Biochemist: The target is an archease from an unclassified Desulfuromonas: MAASDRQPGECDGSAVGGDRPPDRDGFRLLEHTADMGIEATAASREALFVQAARGLLAVLGGGPGPGAVEQVVPMELDCDDLEELLVWWLNEVLHLVQGRGRWPQAILLEKVEDGSLRGRIAVRGMTDQQDRPQREVKAVTYHQLCVRRTRQGWLARVYLDL

The starting nanobody, numbered sequentially rather than by an antibody scheme, is: QVQLVESGGGLVQAGGSLRLSCAASGRFFSRLPFAWFRQAPGKEREFVAAVGSKGDTYYADSVKGRFTISRDNAKNTVFLQMNSLKPEDTAVYYCAAGMNKAGVDNEDSFWYWGQGTQVTVSS

Co-folded model of the target and the binder:
């Protein structure tokens, strides 16, 4: 039985390129041996979750160009804490793309609290072959998961099983 | 992943009762909303009832007052108690689970589905 699992909320250090997250909202991809990571930073929890989702979409690749929204998908999630909420959020985005063939064109998160999320995703279909994802993501994992407050906002780090 | 197995269907006389069970396997049972949908031959699948992670319940108008959905988180099981059954309740009943609690009467909110159990109500 493993006795030394990483505690929730703990991060392993500073963002790549410095001791602090950047001042602006954004994400970058973290390469690991067989897995891919996403590191997101933002001024608010809502923006952080949007940036993490954008990171996931970047890993998947593809997507239609700009165009008319086909459907607005309402979102409401309830979880135990902010880290679990991030994983559930990203798995919902993943299922929209891989399970339902819907590409998020716009993400509007109205409220993100320590265990709840409410918002909307405007989606488009992926009808052309070039719109389809270029990479399969098997899961959004809890491996080295962290979500923490920083001096200038928020930082999240999450790893994907490819 | 979540796997769902329905049971408890069968043949019953109008006015009778049945209790459907949905056994769920996988993690996170207590956090997922669950629903029952049904599909009669030649008709589209329609919403019957849903239960959220906090025990909140929702019912289609056609079954309200006759059907009761419940969950037992200790047994990883969702139930549908069906009373005062009518011939128009005849259908295959499907258990479904999802993560997103918005729009629980919409089958697109549910990612995991069972194979269904037949309920037949004779006049």
């Amino acid at each position: 039985m493993a006795a030394s699992d990483r505690q929730p909320g703990e991060c392993d250090g500073s963002a790549v390129g410095g001791d602090r997250p950047p001042d602006r909202d954004g994400f970058r991809l973290l390469e690991h041996t067989a897995d891919m990571g996403i590191e997101a930073t933002a001024a608010s929890r809502e923006a952080l979750f949007v940036q993490a989702a954008r990171g996931l979409l970047a890993v998947l690749g593809g997507g239609p160009g700009p165009g008319a929204v086909e459907q607005v998908v309402p979102m409401e999630l309830d979880c135990d804490d902010l880290e679990e909420l991030l994983v559930w959020w990203l798995n919902e985005v993943l299922h929209l793309v891989q399970g339902r063939g819907r590409w998020p064109q716009a993400i509007l998160l109205e409220k993100v609290e320590d265990g709840s999320l409410r918002g909307r995703i405007a989606v488009r279909g992926m009808t052309d072959q070039q719109d389809r994802p270029q990479r399969e993501v098997k899961a959004v994992t809890y491996h080295q998961l962290c979500v923490r407050r920083t001096r200038q906002g928020w930082l999240a780090r999450v790893y994907l099983d490819l | 992943q979540v796997q769902l197995v329905e049971s408890g269907g069968g043949l019953v006389q109008a006015g009778g009762s049945l209790r459907l069970s949905c056994a769920a396997s996988g993690r996170f049972f207590s956090r997922l909303p669950f629903a029952w949908f049904r599909q009669a031959p030649g008709k589209e699948r329609e919403f019957v009832a849903a239960v959220g992670s906090k025990g909140d319940t929702y019912y289609a108008d056609s079954v309200k007052g006759r059907f009761t959905i419940s969950r037992d988180n200790a047994k990883n099981t969702v139930f549908l108690q069906m009373n005062s059954l009518k011939p128009e309740d005849t259908a295959v009943y499907y258990c479904a689970a999802g993560m997103n609690k918005a729009g629980v009467d919409n089958e697109d909110s549910f990612w995991y589905w069972g194979q269904g159990t037949q309920v037949t109500v004779s006049s």

What is the site like?

Structural biologist: It includes a target strand from Pro74 to Asp78, the following loop with Cys79 and Asp80, and helical residues such as Glu84, Trp88, Glu92 and His95. All structures and binding effects here come from computation, not experiment. The starting binder has no reliable pose, so its contacts are unknown.

Biochemist: The first step combines p.Lys101Ile and p.Trp111Ala in CDR3. Is binding predicted to be more or less avid?

Structural biologist: Less avid. There is still no dependable pose to explain why, and the starting design remains the parent.

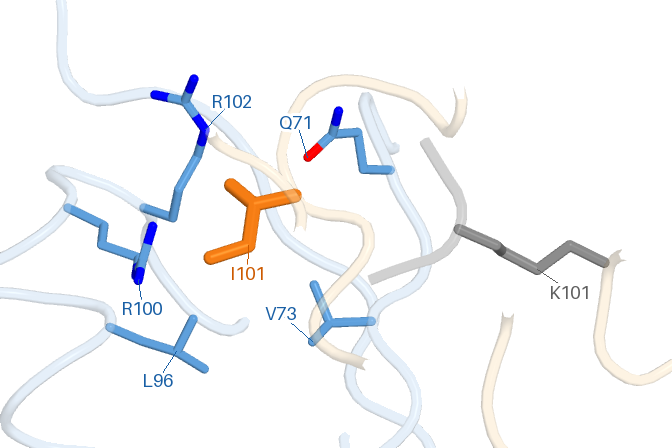
Binder p.Lys101Ile near target Val73, Leu96 and Arg100, with the old side chain gray, the new orange and target residues blue. These views use one predicted model apiece and draw its polar contacts as dashes; the discussion ignores those that don't recur across predictions.

Biochemist: With p.Trp111Ala alone, would the modelled grip be firmer?

Structural biologist: No, less firm. Placement stays uncertain, and the mutation is dropped.

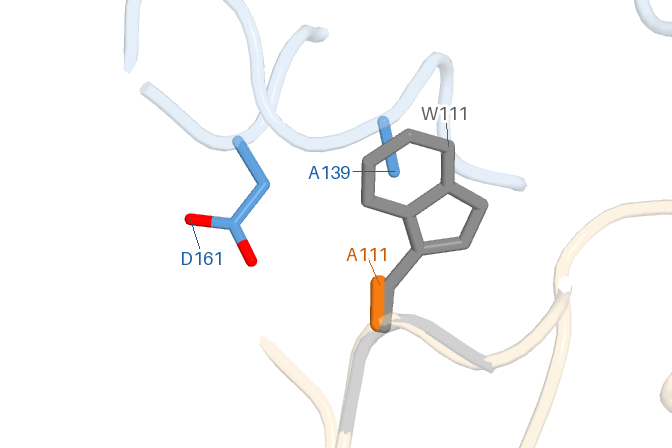
Binder p.Trp111Ala near target Ala139 and Asp161.

Biochemist: Evaluate p.Met99Phe, also in CDR3, together with p.Trp111Ala.

Structural biologist: Predicted affinity decreases, again without a trustworthy pose. The parent stays.

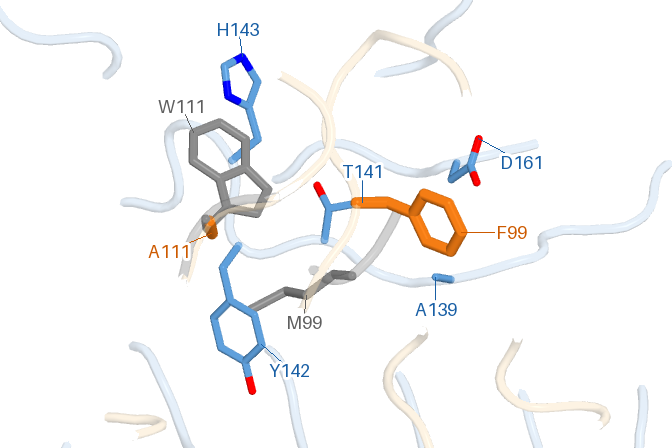
Binder p.Met99Phe and p.Trp111Ala with target Thr141, Tyr142 and His143.

Biochemist: True or false: p.Phe28Ile in CDR1 plus p.Met99Lys changes predicted binding very little.

Structural biologist: False; it improves, giving a new parent with a defined pose. Binder Lys99 lies against target Trp88, which binder Ile28 only grazes. Lysine's long hydrocarbon stem may suit the indole ring, but the two mutations cannot be separated.

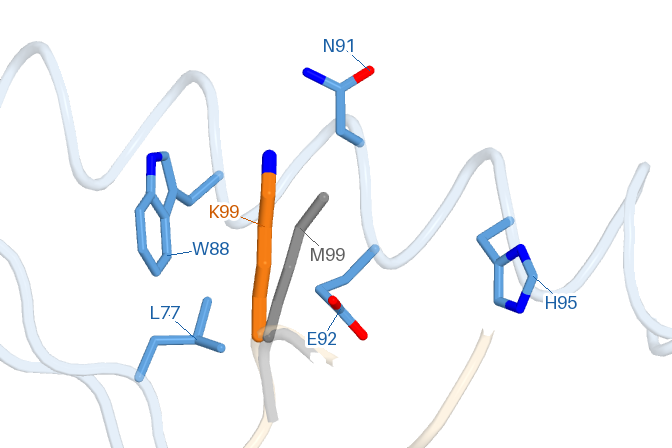
Binder p.Met99Lys with target Trp88, Asn91 and Glu92.

Biochemist: Binder Asn100 now hydrogen-bonds to the backbone of target Pro74 and Glu76 and touches Met75. Binder Ala102 rests on target Pro74 and Met75, and binder Trp111 on target Asn91 and His95. Would p.Asn100Lys, p.Ala102Thr and p.Trp111Asn together be expected to raise or lower binding?

Structural biologist: Lower it greatly, and the pose becomes unreliable. Lysine probably cannot reproduce the short amide's bonds to the strand, though any of the three could be responsible. None is kept.

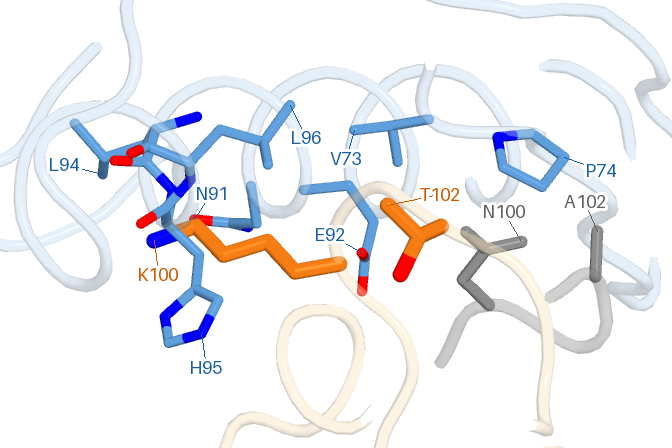
Binder p.Asn100Lys and p.Ala102Thr overlaid on the parent's pose, near target Pro74, Glu92 and His95.

Biochemist: Binder Lys54, in CDR2, forms a salt bridge with target Asp78. Is p.Lys54Arg predicted to bind more or less avidly?

Structural biologist: Less avidly, with no secure pose, so the parent stands. The positive charge is preserved, and the contacts do not explain the loss.

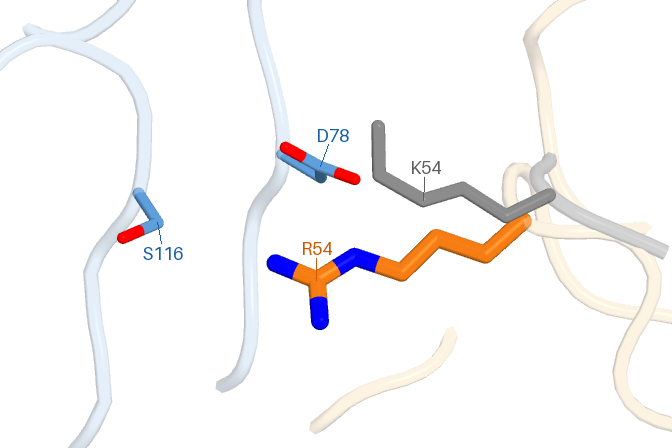
Binder p.Lys54Arg overlaid on the parent's pose, beside target Asp78 and Ser116.

Biochemist: Binder Arg31, in CDR1, forms salt bridges with target Asp80 and Glu84 and touches Trp88. Binder Lys101 pairs backbone to backbone with target Glu76. Would p.Arg31Asn, p.Lys101His and p.Trp111Leu give a firmer modelled hold?

Structural biologist: No, a far weaker one, without a credible pose. Losing those salt bridges and the tryptophan's broad surface together may be too much. All three are discarded.

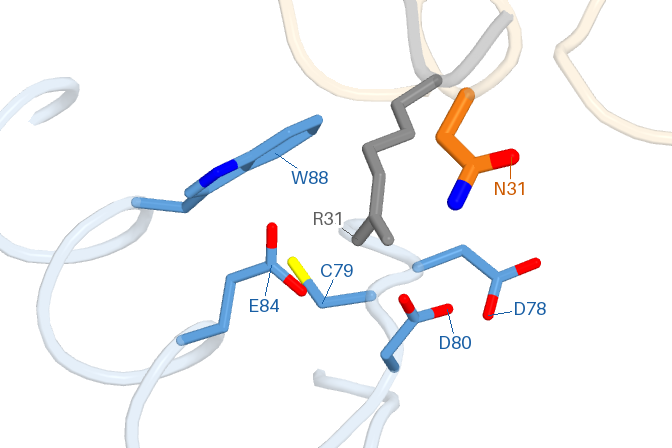
Binder p.Arg31Asn overlaid on the parent's pose, with target Asp80, Glu84 and Trp88.

Biochemist: Evaluate p.Lys54Arg with p.Lys99Phe, replacing the lysines that meet target Asp78 and Trp88.

Structural biologist: Predicted affinity increases, and this becomes the parent. The pose shifts. Binder Arg54 keeps the salt bridge and packs against target Asp78, while binder Phe99 covers target Trp88 and Asn91. Binder Pro33, Ser53 and Asn100 gain contacts, and Arg31 stops packing against target Asp80. An aromatic ring plausibly suits this helix face, but both substitutions lose in earlier settings, so context seems to matter.

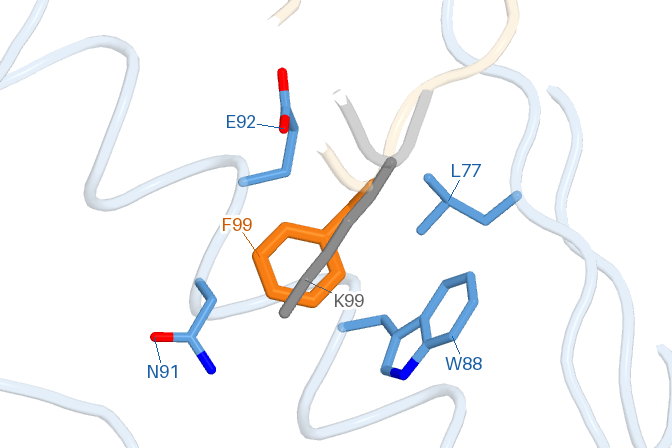
Binder p.Lys99Phe with target Leu77, Trp88, Asn91 and Glu92.

Biochemist: Binder Trp111 now sits against target Leu94 and His95. True or false: p.Trp111Ala changes predicted binding very little.

Structural biologist: False; it deteriorates sharply and no firm pose remains. This parent apparently depends on the large ring's packing, so tryptophan stays.

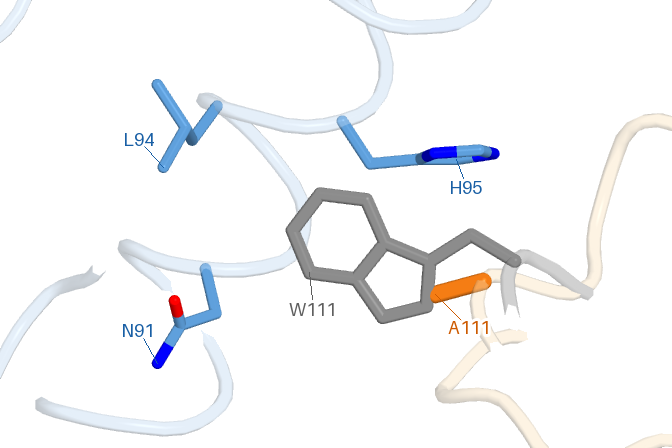
Binder p.Trp111Ala overlaid on the parent's pose, with target Asn91, Leu94 and His95.

Biochemist: In CDR3, Gly98 and Ser109 have no stable target contacts, while Lys101 pairs with target Glu76 and forms a salt bridge with Asp78. Should p.Gly98Ser, p.Lys101Asn and p.Ser109Gly raise or lower predicted binding?

Structural biologist: Raise it, most likely, and all three are carried forward. Binder Asn101 gives up the salt bridge but keeps the backbone pairing. Binder Ser98 brushes target Glu92, and binder Gly109 brushes target Arg100. Binder Phe99 gains packing and a backbone hydrogen bond with target Glu92, while binder Pro33, Ser53 and Arg54 each lose a contact. CDR3 may seat better, though no single mutation can be credited.

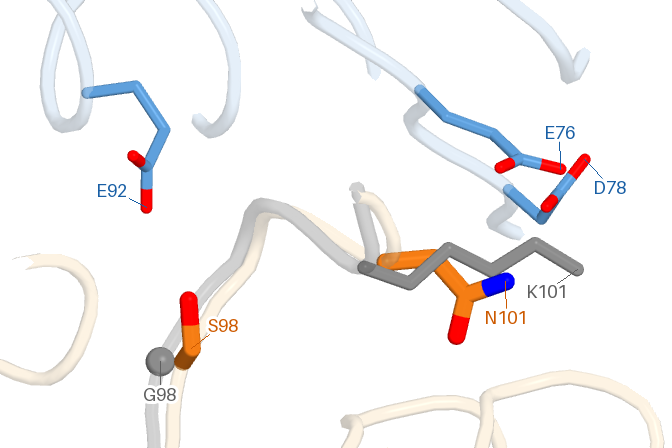
Binder p.Lys101Asn and p.Gly98Ser with target Glu76, Asp78 and Glu92.

Biochemist: In this parent, binder Trp111 hydrogen-bonds to target Glu92 and packs against it and His95. Is p.Trp111Ala predicted to bind more or less avidly?

Structural biologist: More avidly, so it joins the parent. Binder Ala111 still touches target His95, although binder Asp108 loses a backbone hydrogen bond to target Arg100. The contacts alone do not explain the gain. Perhaps the reworked CDR3 no longer needs the bulky ring that earlier parents seem to rely on.

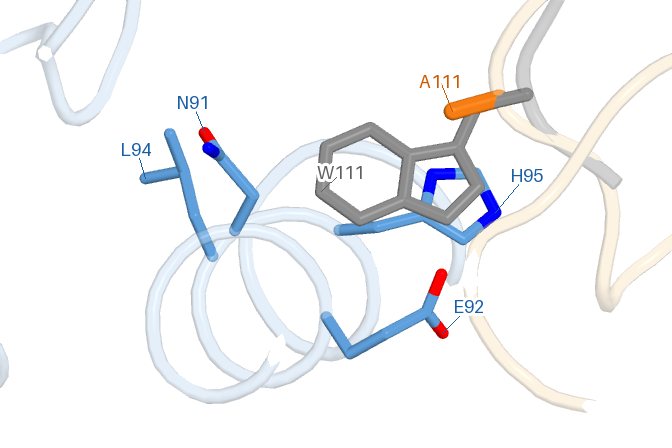
Binder p.Trp111Ala with target Glu92, Leu94 and His95.

Biochemist: Neither Tyr58 in CDR2 nor Asp105 in CDR3 consistently touches the target. Would p.Tyr58Glu with p.Asp105Glu tighten the modelled hold?

Structural biologist: No, it is about as firm as before. Neither glutamate finds a steady partner, which probably explains it. The parent is unchanged.

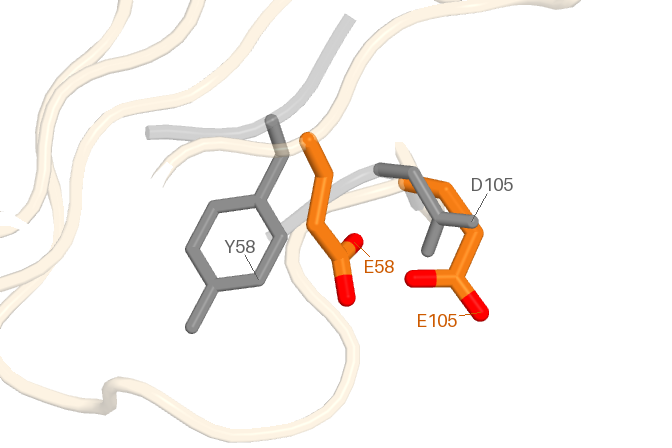
Binder p.Tyr58Glu and p.Asp105Glu, with no target residue close enough to draw.

Biochemist: Binder Arg31 by now only skims target Trp88. Evaluate p.Arg31Asn alone.

Structural biologist: Predicted affinity increases, and we have a new parent. Binder Asn31 lightly touches target Asp78 and Trp88. Its neighbour Ser30 gains packing on target Cys79 and hydrogen bonds to the backbone and side chain of Asp80. Binder Phe29 loses contact with target Glu84, and binder Ser98 a bond to target Glu92. With arginine's salt bridges already gone, a shorter residue may let CDR1 settle against the target loop.

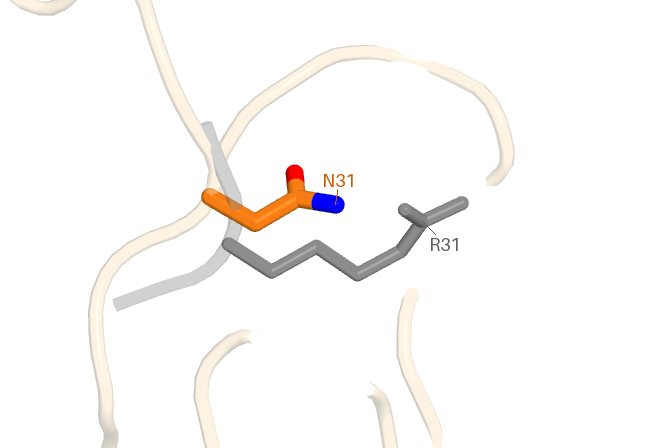
Binder p.Arg31Asn, with no target residue close enough to draw.

Biochemist: Binder Asp105 still lacks a steady partner. True or false: p.Asp105Glu alone changes predicted binding very little.

Structural biologist: True. The longer acid makes no lasting contact either, so aspartate stays.

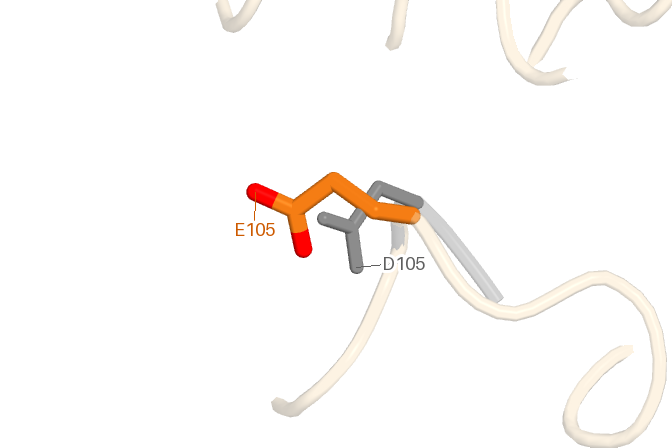
Binder p.Asp105Glu, with no target residue near enough to show.

Biochemist: Binder Asp56, in CDR2, also has no stable target contact. Would p.Asp56Ser be expected to raise or lower binding?

Structural biologist: Lower it, by a wide margin. The binder adopts a different pose, with its Ser56 hydrogen-bonding to target Gln130. Aspartate might support the shape of CDR2, but its contacts offer no explanation. The mutation is dropped.

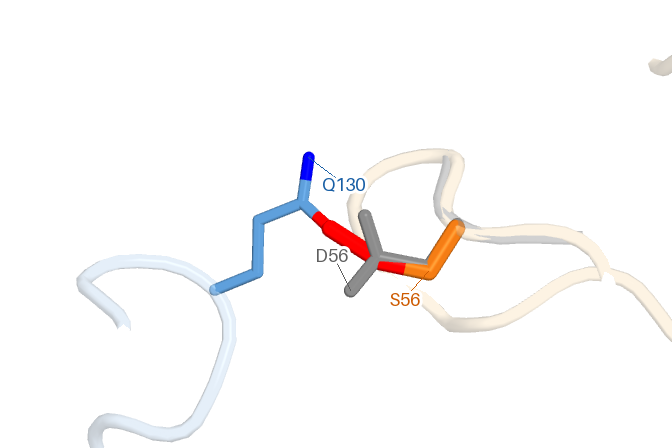
Binder p.Asp56Ser with target Gln130, the parent overlaid on the new pose.

Biochemist: Which design is best overall?

Structural biologist: The parent from step 13, with a confidently modelled interface and far better predicted binding than the start. It carries p.Phe28Ile, p.Arg31Asn, p.Lys54Arg, p.Gly98Ser, p.Met99Phe, p.Lys101Asn, p.Ser109Gly and p.Trp111Ala: QVQLVESGGGLVQAGGSLRLSCAASGRIFSNLPFAWFRQAPGKEREFVAAVGSRGDTYYADSVKGRFTISRDNAKNTVFLQMNSLKPEDTAVYYCAASFNNAGVDNEDGFAYWGQGTQVTVSS

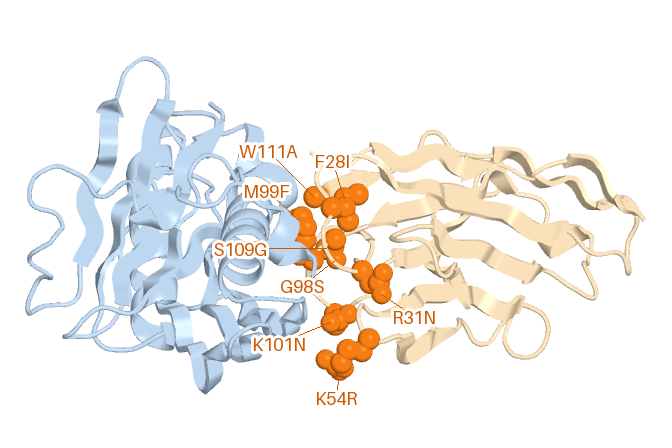
The final complex, target pale blue and binder pale orange, with side chains that differ from the start as orange spheres.

Biochemist: What does this target want from a binder?

Structural biologist: The predictions favor an aromatic residue at binder position 99, against target Trp88, Asn91 and Glu92. Binder Asn100, Asn101 and small Ala102 follow the target strand at Pro74 to Glu76, with both asparagines hydrogen-bonding to its backbone. Target Asp78 takes a positive partner at binder position 54 and a backbone hydrogen bond from binder Ser53.

In CDR1, they favor a small hydrogen-bonding residue at 30 for target Asp80 and Glu84, with a short neighbour at 31. Binder Leu32 packs against target Trp88, and binder Arg27 and Phe29 against target Tyr142. Alanine at binder 111 suits target His95, but only after CDR3 is reworked.

They disfavor shrinking that tryptophan earlier, changing binder positions 100, 102 and 111 together, or replacing binder Asp56 with serine, despite its lack of contacts. Glutamate at binder 58 and 105 offers no predicted gain.